# Designing a minibinder against a lactoylglutathione lyase family protein

The target is a lactoylglutathione lyase family protein, or possibly one domain of it. Its binding site is a set of strands and adjoining loops, where nonpolar side chains mix with polar and charged ones.

Target sequence: MAKNQVVHYEIPAEQPETLSKFYSDLFGWTFQKIPVPGLEFWLCNAAEANSPGINAAVIQRQNPQQPSMNYVGVESIDAIIEKATATGATVALPKMPVPGGRAIAVVIDPQGNLFGLMEEPTQ

Starting binder, 67 residues: MTKEELLKEAIKVFEEFKEEAKKAKTPEEFLGPDPSDPDLPKKKPPLGKPKTLLLKLKFILVEYGNQ

Computed backbone of the complex, before any changes:
């Protein structure tokens, strides 16, 4: 399942509904608004059974310097971090469990770009 | 976790985020050290607490949407 490919794209937005509509009109993405009071969160499942794609989330920007981020799906966060740090990357967030049997980490590449890692359950 | 349980957890984490965000007075306290800082590759920078909680919140909501 995990093939070291980008599997998720995080898009910060000043106006999440407006930006979600922009992407929907442009690319036909379908967004689901998640009903958290006080929070604008729009989830796009661009990966469909008959078409390759990357799932995305549009989230209200909580700090003006919050960047967009890609997440790479990997078999083992620990193994990737070992290789990455040996070749000049810096760990910004160590492996953190999240719901659904997943885990994430955040890494800074040798040239200062943040990227995420996402580990799926083995089953 | 059910959708209901995930939503309750998301609300809890969002409240925690709001409290931590009030304590963060600089971009570094909110996000973590500047990733373009030339000294950064020699460090082991943690993300800021508010940013960490945002990531936790995000992936709770991703799981909610997967249900």
């Amino acid at each position: 399942m995990a093939k070291n490919q980008v599997v998720h794209y995080e898009i910060p937005a000043e106006q999440p509904e407006t930006l979600s509509k922009f992407y929907s009109d442009l690319f036909g993405w379908t967004f689901q608004k998640i009903p958290v009071p006080g929070l604008e969160f729009w989830l796009c499942n661009a990966a469909e059974a008959n078409s390759p794609g990357i799932n995305a989330a549009v989230i209200q920007r909580q700090n003006p310097q919050q960047p967009s981020m890609n997440y790479v799906g990997v078999e083992s966060i620990d193994a990737i971090i070992e290789k990455a740090t040996a070749t000049g990357a810096t760990v910004a967030l160590p492996k953190m469990p999240v719901p659904g049997g997943r885990a994430i980490a955040v890494v800074i590449d040798p040239q200062g770009n943040l990227f995420g890692l996402m580990e799926e359950p083995t089953q | 976790m059910t959708k209901e349980e995930l939503l309750k957890e998301a609300i809890k984490v969002f409240e925690e985020f709001k409290e931590e965000a009030k304590k963060a007075k600089t971009p570094e306290e909110f996000l973590g050290p500047d990733p373009s800082d030339p000294d950064l590759p020699k460090k082991k920078p943690p993300l800021g607490k508010p940013k960490t909680l945002l990531l936790k919140l995000k992936f709770i909501l991703v799981e909610y949407g997967n249900q």

All structures and effects on binding described here come from computation rather than experiment. Each mutant changes the binder and is compared with the best design so far, from which it is made.

## p.Pro45Ile, p.Leu57Lys and p.Tyr64Leu

Binder loop residue Pro45 grazes target Ala92. In helix 3, Leu57 meets target Leu39, and Tyr64 lies against target Ile34 and Pro35. The mutant ranks far lower and cannot be confidently placed on the target. A charge beside nonpolar Leu39 may be costly, but the three changes are not tested separately.

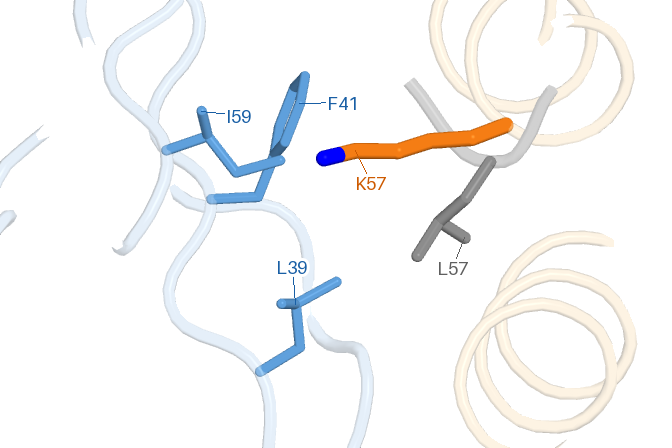
p.Leu57Lys overlaid on the earlier pose near target Leu39 and Phe41, with the old side chain gray, the new one orange and target residues blue. Throughout, dashed lines are the polar contacts of just the one model drawn; the text goes by what most predictions agree on, which may be fewer bonds.

## p.Leu7Ile, p.Leu47Tyr and p.Phe59Val

Leu7 in helix 1 touches target Pro35 and Val36. Loop residue Leu47 forms a backbone hydrogen bond with target Ala92 and contacts Leu93 and Val106. Phe59 in helix 3 covers target Tyr71, Val98, Ile104 and Met118. Predicted affinity decreases sharply, and no reliable pose emerges. Tyrosine may be too bulky for the leucine's place, though any of the changes could contribute.

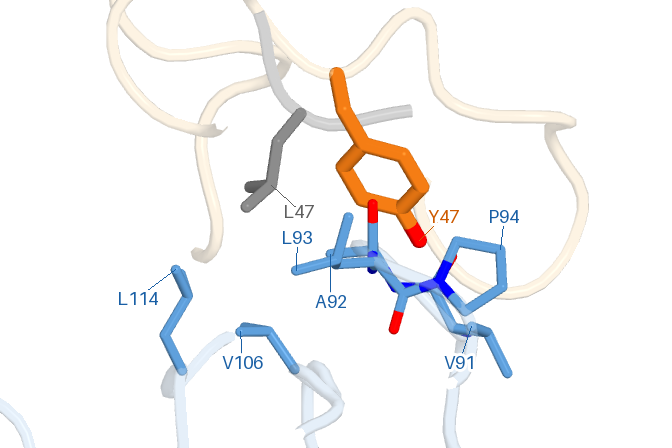
p.Leu47Tyr overlaid on the earlier pose near target Ala92, Leu93 and Val106.

## p.Phe59Val and p.Asn66Trp

Phe59 occupies the patch around target Ile104, while Asn66, late in helix 3, skims target Asn45 and Arg102. The ranking is about the same. Val59 keeps only target Val98 and Ile104, and Trp66 reaches target Arg102 and Met118. The ring at position 59 appears dispensable here.

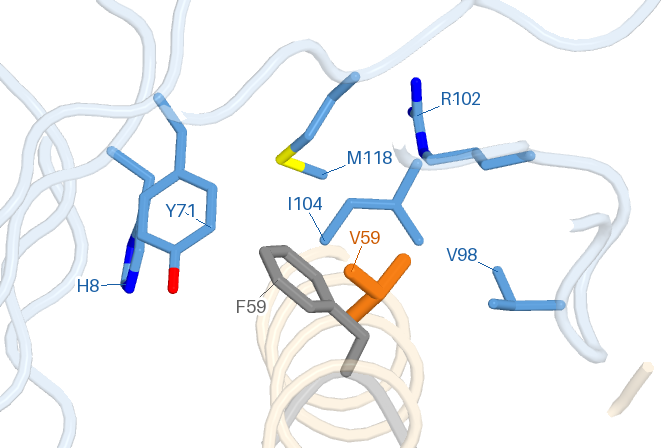
p.Phe59Val among target Tyr71, Val98, Ile104 and Met118.

## p.Asn66Trp

The lightly engaged Asn66 now changes alone. Predicted affinity is essentially unchanged, so the starting design stays. Trp66 again rests on target Arg102 and Met118, showing that added contact need not improve a ranking.

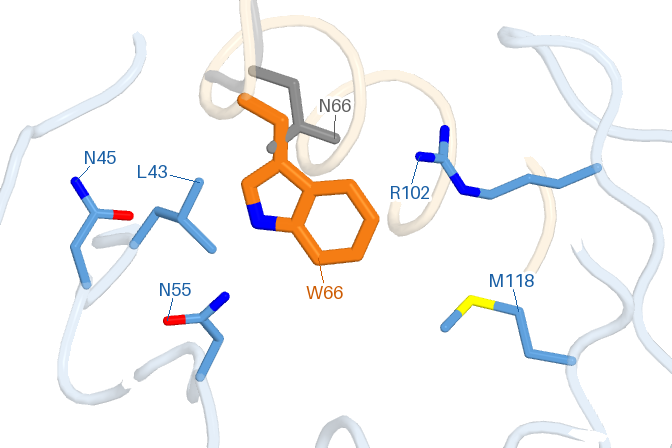
p.Asn66Trp near target Asn45, Arg102 and Met118.

## p.Pro46Ile, p.Lys58Met and p.Asn66Trp

Loop residue Pro46 brushes target Ala92, and Asn66 is only lightly engaged. Lys58 in helix 3 has a hydrogen bond to target His8, a salt bridge to Glu10 and contact with Phe41. The combination is expected to enhance affinity and becomes the best design so far.

Met58 gives up the polar bonds and lies against target Glu10, Phe41 and Tyr71. Trp66 hydrogen-bonds to target Asn55, while Ile46 makes little contact. Methionine may suit these aromatic neighbours better than lysine, although its effect is not isolated.

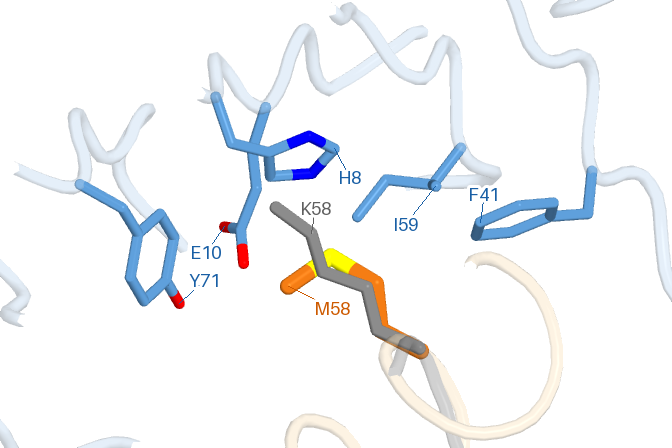
p.Lys58Met among target His8, Glu10, Phe41 and Tyr71.

## p.Leu6Ser, p.Leu54Gln and p.Glu63Ile

Leu6 in helix 1 contacts target Pro99. In helix 3, Leu54 meets target Gln62, and Glu63 touches target Pro99 and Gly100 while forming a salt bridge with Arg102. By the model, this mutant is much less likely to bind, and its placement is uncertain. Losing two nonpolar side chains, the charge pair or both could be responsible.

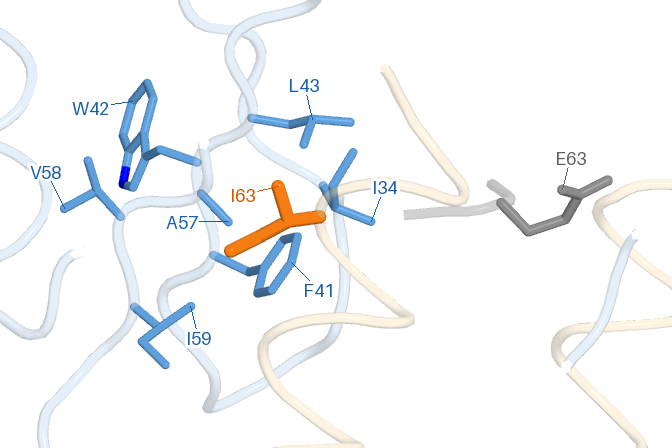
p.Glu63Ile overlaid on the earlier pose, with target Ile34, Phe41 and Leu43.

## p.Phe17Arg

Phe17 in helix 1 rests against target Gln62. With arginine, predicted affinity is far lower and there is no dependable pose. That contact alone hardly explains so large a loss, so the ring may also support the binder's fold.

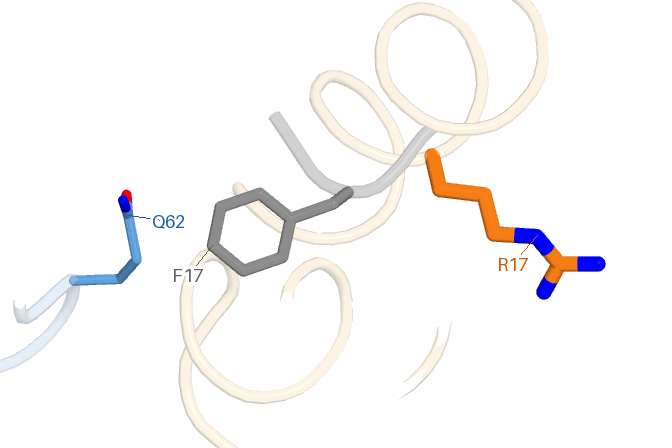
p.Phe17Arg overlaid on the earlier pose beside target Gln62.

## p.Trp66Leu

Trp66 hydrogen-bonds to target Asn55 and touches Arg102 and Met118. Leucine leaves the ranking about level, and tryptophan is retained. Leu66 contacts only target Asn45, suggesting that the tryptophan's interactions contribute little.

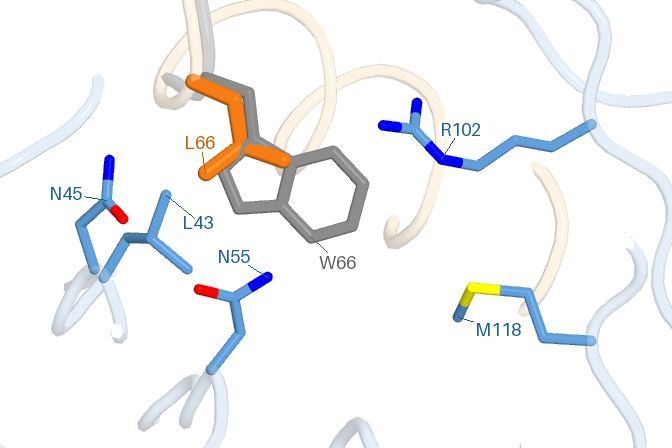
p.Trp66Leu near target Asn45, Asn55, Arg102 and Met118.

## p.Phe17Lys

Lysine replaces the helix 1 ring beside target Gln62. The mutant ranks far lower, with no trustworthy placement. As with arginine, a flexible, positive side chain seems a poor substitute for this nonpolar ring.

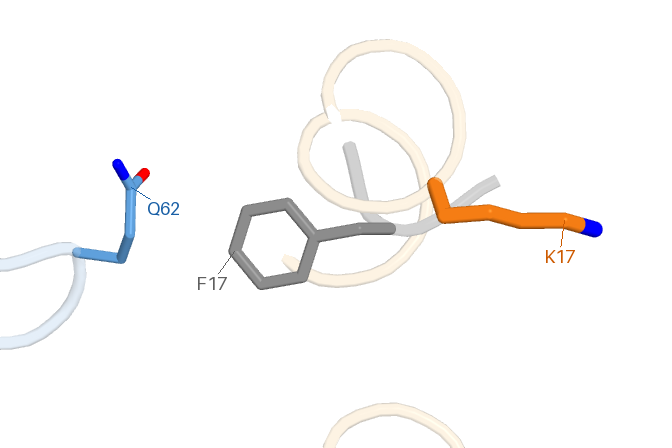
p.Phe17Lys overlaid on the earlier pose beside target Gln62.

## p.Leu31His and p.Glu63Thr

Leu31 in helix 2 contacts target Gln65 and Gln66, and Glu63 pairs with target Arg102 beside Pro99 and Gly100. Predicted affinity decreases. His31 gains a hydrogen bond to target Asn63, but Thr63 scarcely reaches target Arg102. The lost salt bridge is a plausible cause, though histidine may share responsibility.

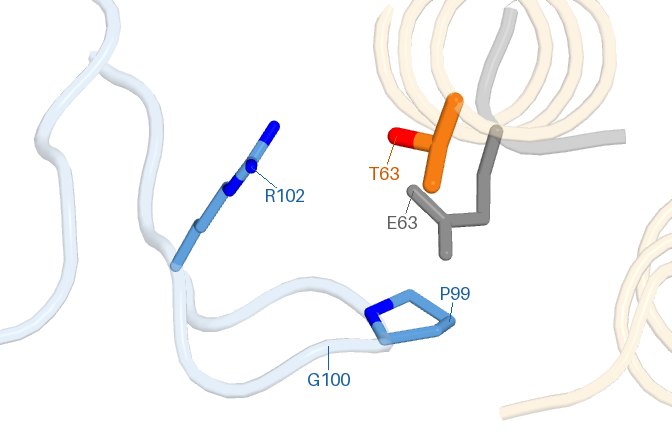
p.Glu63Thr near target Pro99, Gly100 and Arg102.

## p.Leu55Ile and p.Phe59Val

Leu55 in helix 3 makes only glancing contacts, including with target Ile104 and Val106. Phe59 spans target His8, Tyr71, Val98, Ile104 and Met118. This mutant ranks higher, and both changes are carried forward.

Ile55 settles against target Ile104, and Val59 meets target Val98, Arg102 and Ile104. Valine brought no gain in an earlier combination, so the benefit may come from isoleucine or from how the two branched side chains fit together in this design.

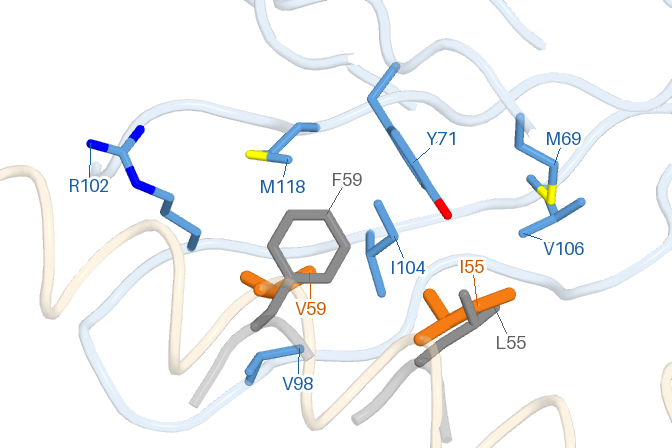
p.Leu55Ile and p.Phe59Val near target Val98, Arg102, Ile104 and Val106.

## p.Lys51Phe

Lys51 in helix 3 only skims target Gln66, Pro67 and Met69. Predicted affinity increases with phenylalanine, making this the best design so far. The ring lies against target Gln66 and Pro67, probably giving that loop a broader nonpolar surface than lysine can.

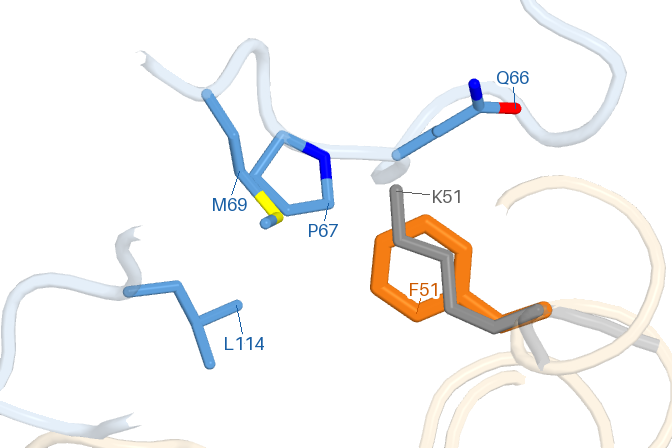
p.Lys51Phe beside target Gln66, Pro67 and Met69.

## p.Ile46Pro and p.Ile55Leu

Ile46 now has a backbone hydrogen bond with target Ala92, and Ile55 contacts target Ile104 and Val106. Restoring both original residues is expected to reduce affinity. Pro46, which has no backbone NH, loses the bond, and Leu55 trades target Val106 for Tyr71. Either difference could matter.

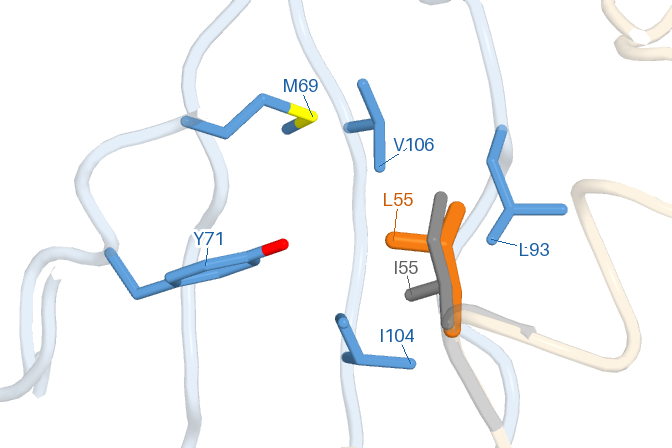
p.Ile55Leu among target Tyr71, Ile104 and Val106.

## p.Leu31Phe, p.Pro35Phe and p.Gly65Ala

Leu31 touches target Asn63, Gln65 and Gln66, and binder loop residue Pro35 meets target Ile108 and Leu114. The backbone of Gly65 in helix 3 hydrogen-bonds to target Gln32. The mutant ranks lower. Phe31 adds target Pro67 and Phe35 keeps the proline's partners, while Ala65 loses the bond and touches target Leu43. That loss, or strain from the larger rings, may outweigh the added contact.

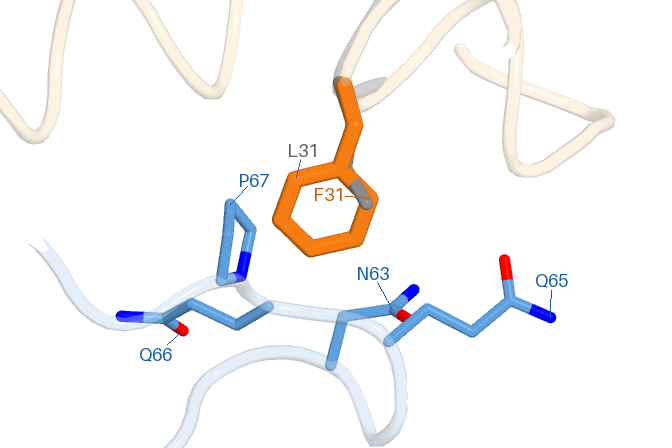
p.Leu31Phe near target Asn63, Gln65, Gln66 and Pro67.

## p.Leu47Ile

Leu47 bonds through its backbone to target Ala92 and reaches Leu93 and Val106. Predicted affinity is lower with isoleucine. Ile47 still touches target Ala92 and Leu93 but loses the hydrogen bond and the Val106 contact. Branching nearer the backbone probably disturbs the loop's fit.

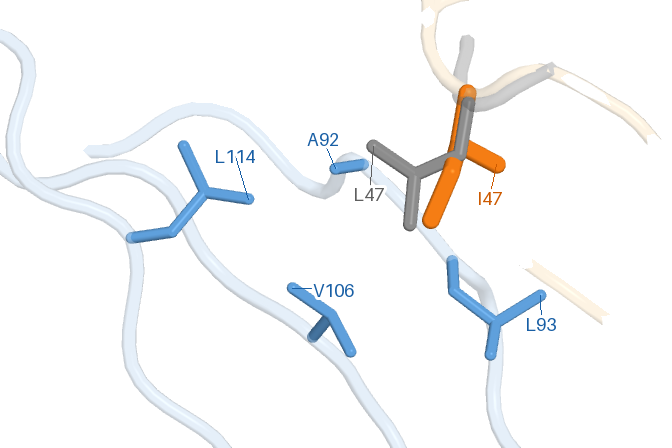
p.Leu47Ile near target Ala92, Leu93 and Val106.

## p.Leu57Tyr

Leu57 sits against target Leu39. The tyrosine mutant is less likely to bind, by the model. Tyr57 keeps target Leu39 and adds Val36, but binder Ile11 and Phe14 lose their own contacts with Val36. The larger ring may displace helix 1 from this target loop.

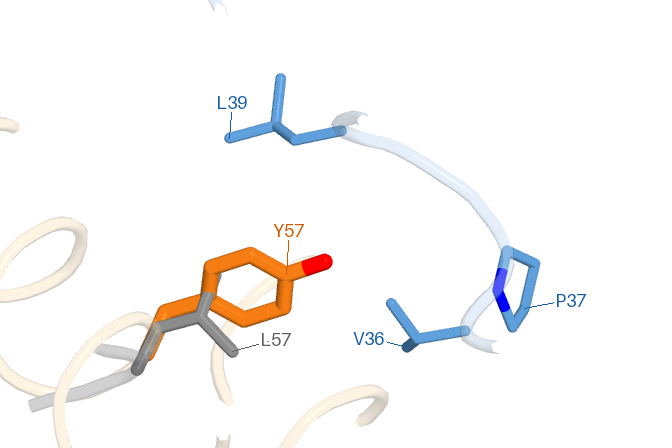
p.Leu57Tyr near target Val36, Pro37 and Leu39.

## The final design and what the predictions favor

The best design overall carries p.Pro46Ile, p.Lys51Phe, p.Leu55Ile, p.Lys58Met, p.Phe59Val and p.Asn66Trp. It ranks far higher than the start, and its interface is predicted with confidence.

Final sequence: MTKEELLKEAIKVFEEFKEEAKKAKTPEEFLGPDPSDPDLPKKKPILGKPFTLLIKLMVILVEYGWQ

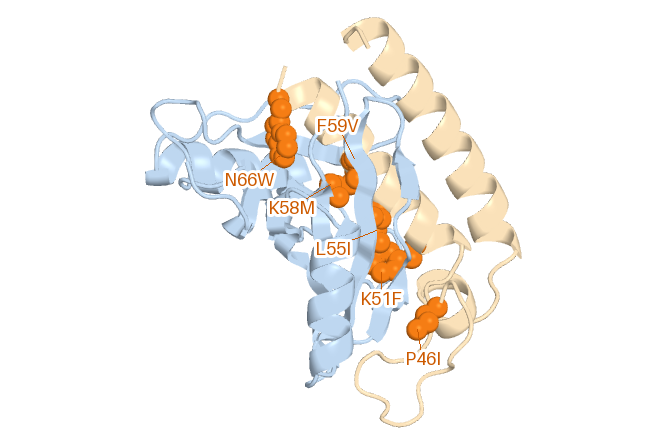
The final complex, with the target pale blue, the binder pale orange and side chains that differ from the start as orange spheres.

The predictions favor a nonpolar face on binder helix 3. The clearest support is for Phe51 against target Gln66 and Pro67. Ile55 and Val59 around target Ile104, and Met58 by target Phe41 and Tyr71, are favored as parts of combinations. In the binder loop, the preferred arrangement has Ile46 and Leu47 hydrogen-bonded to the backbone of target Ala92, with the leucine reaching Val106.

The predictions also favor keeping binder Phe17 and Leu57 and, less certainly, Gly65 and an acidic residue at position 63 opposite target Arg102. Binder position 66 is tolerant. They disfavor positive charge at binder position 17, isoleucine at 47 and tyrosine at 57.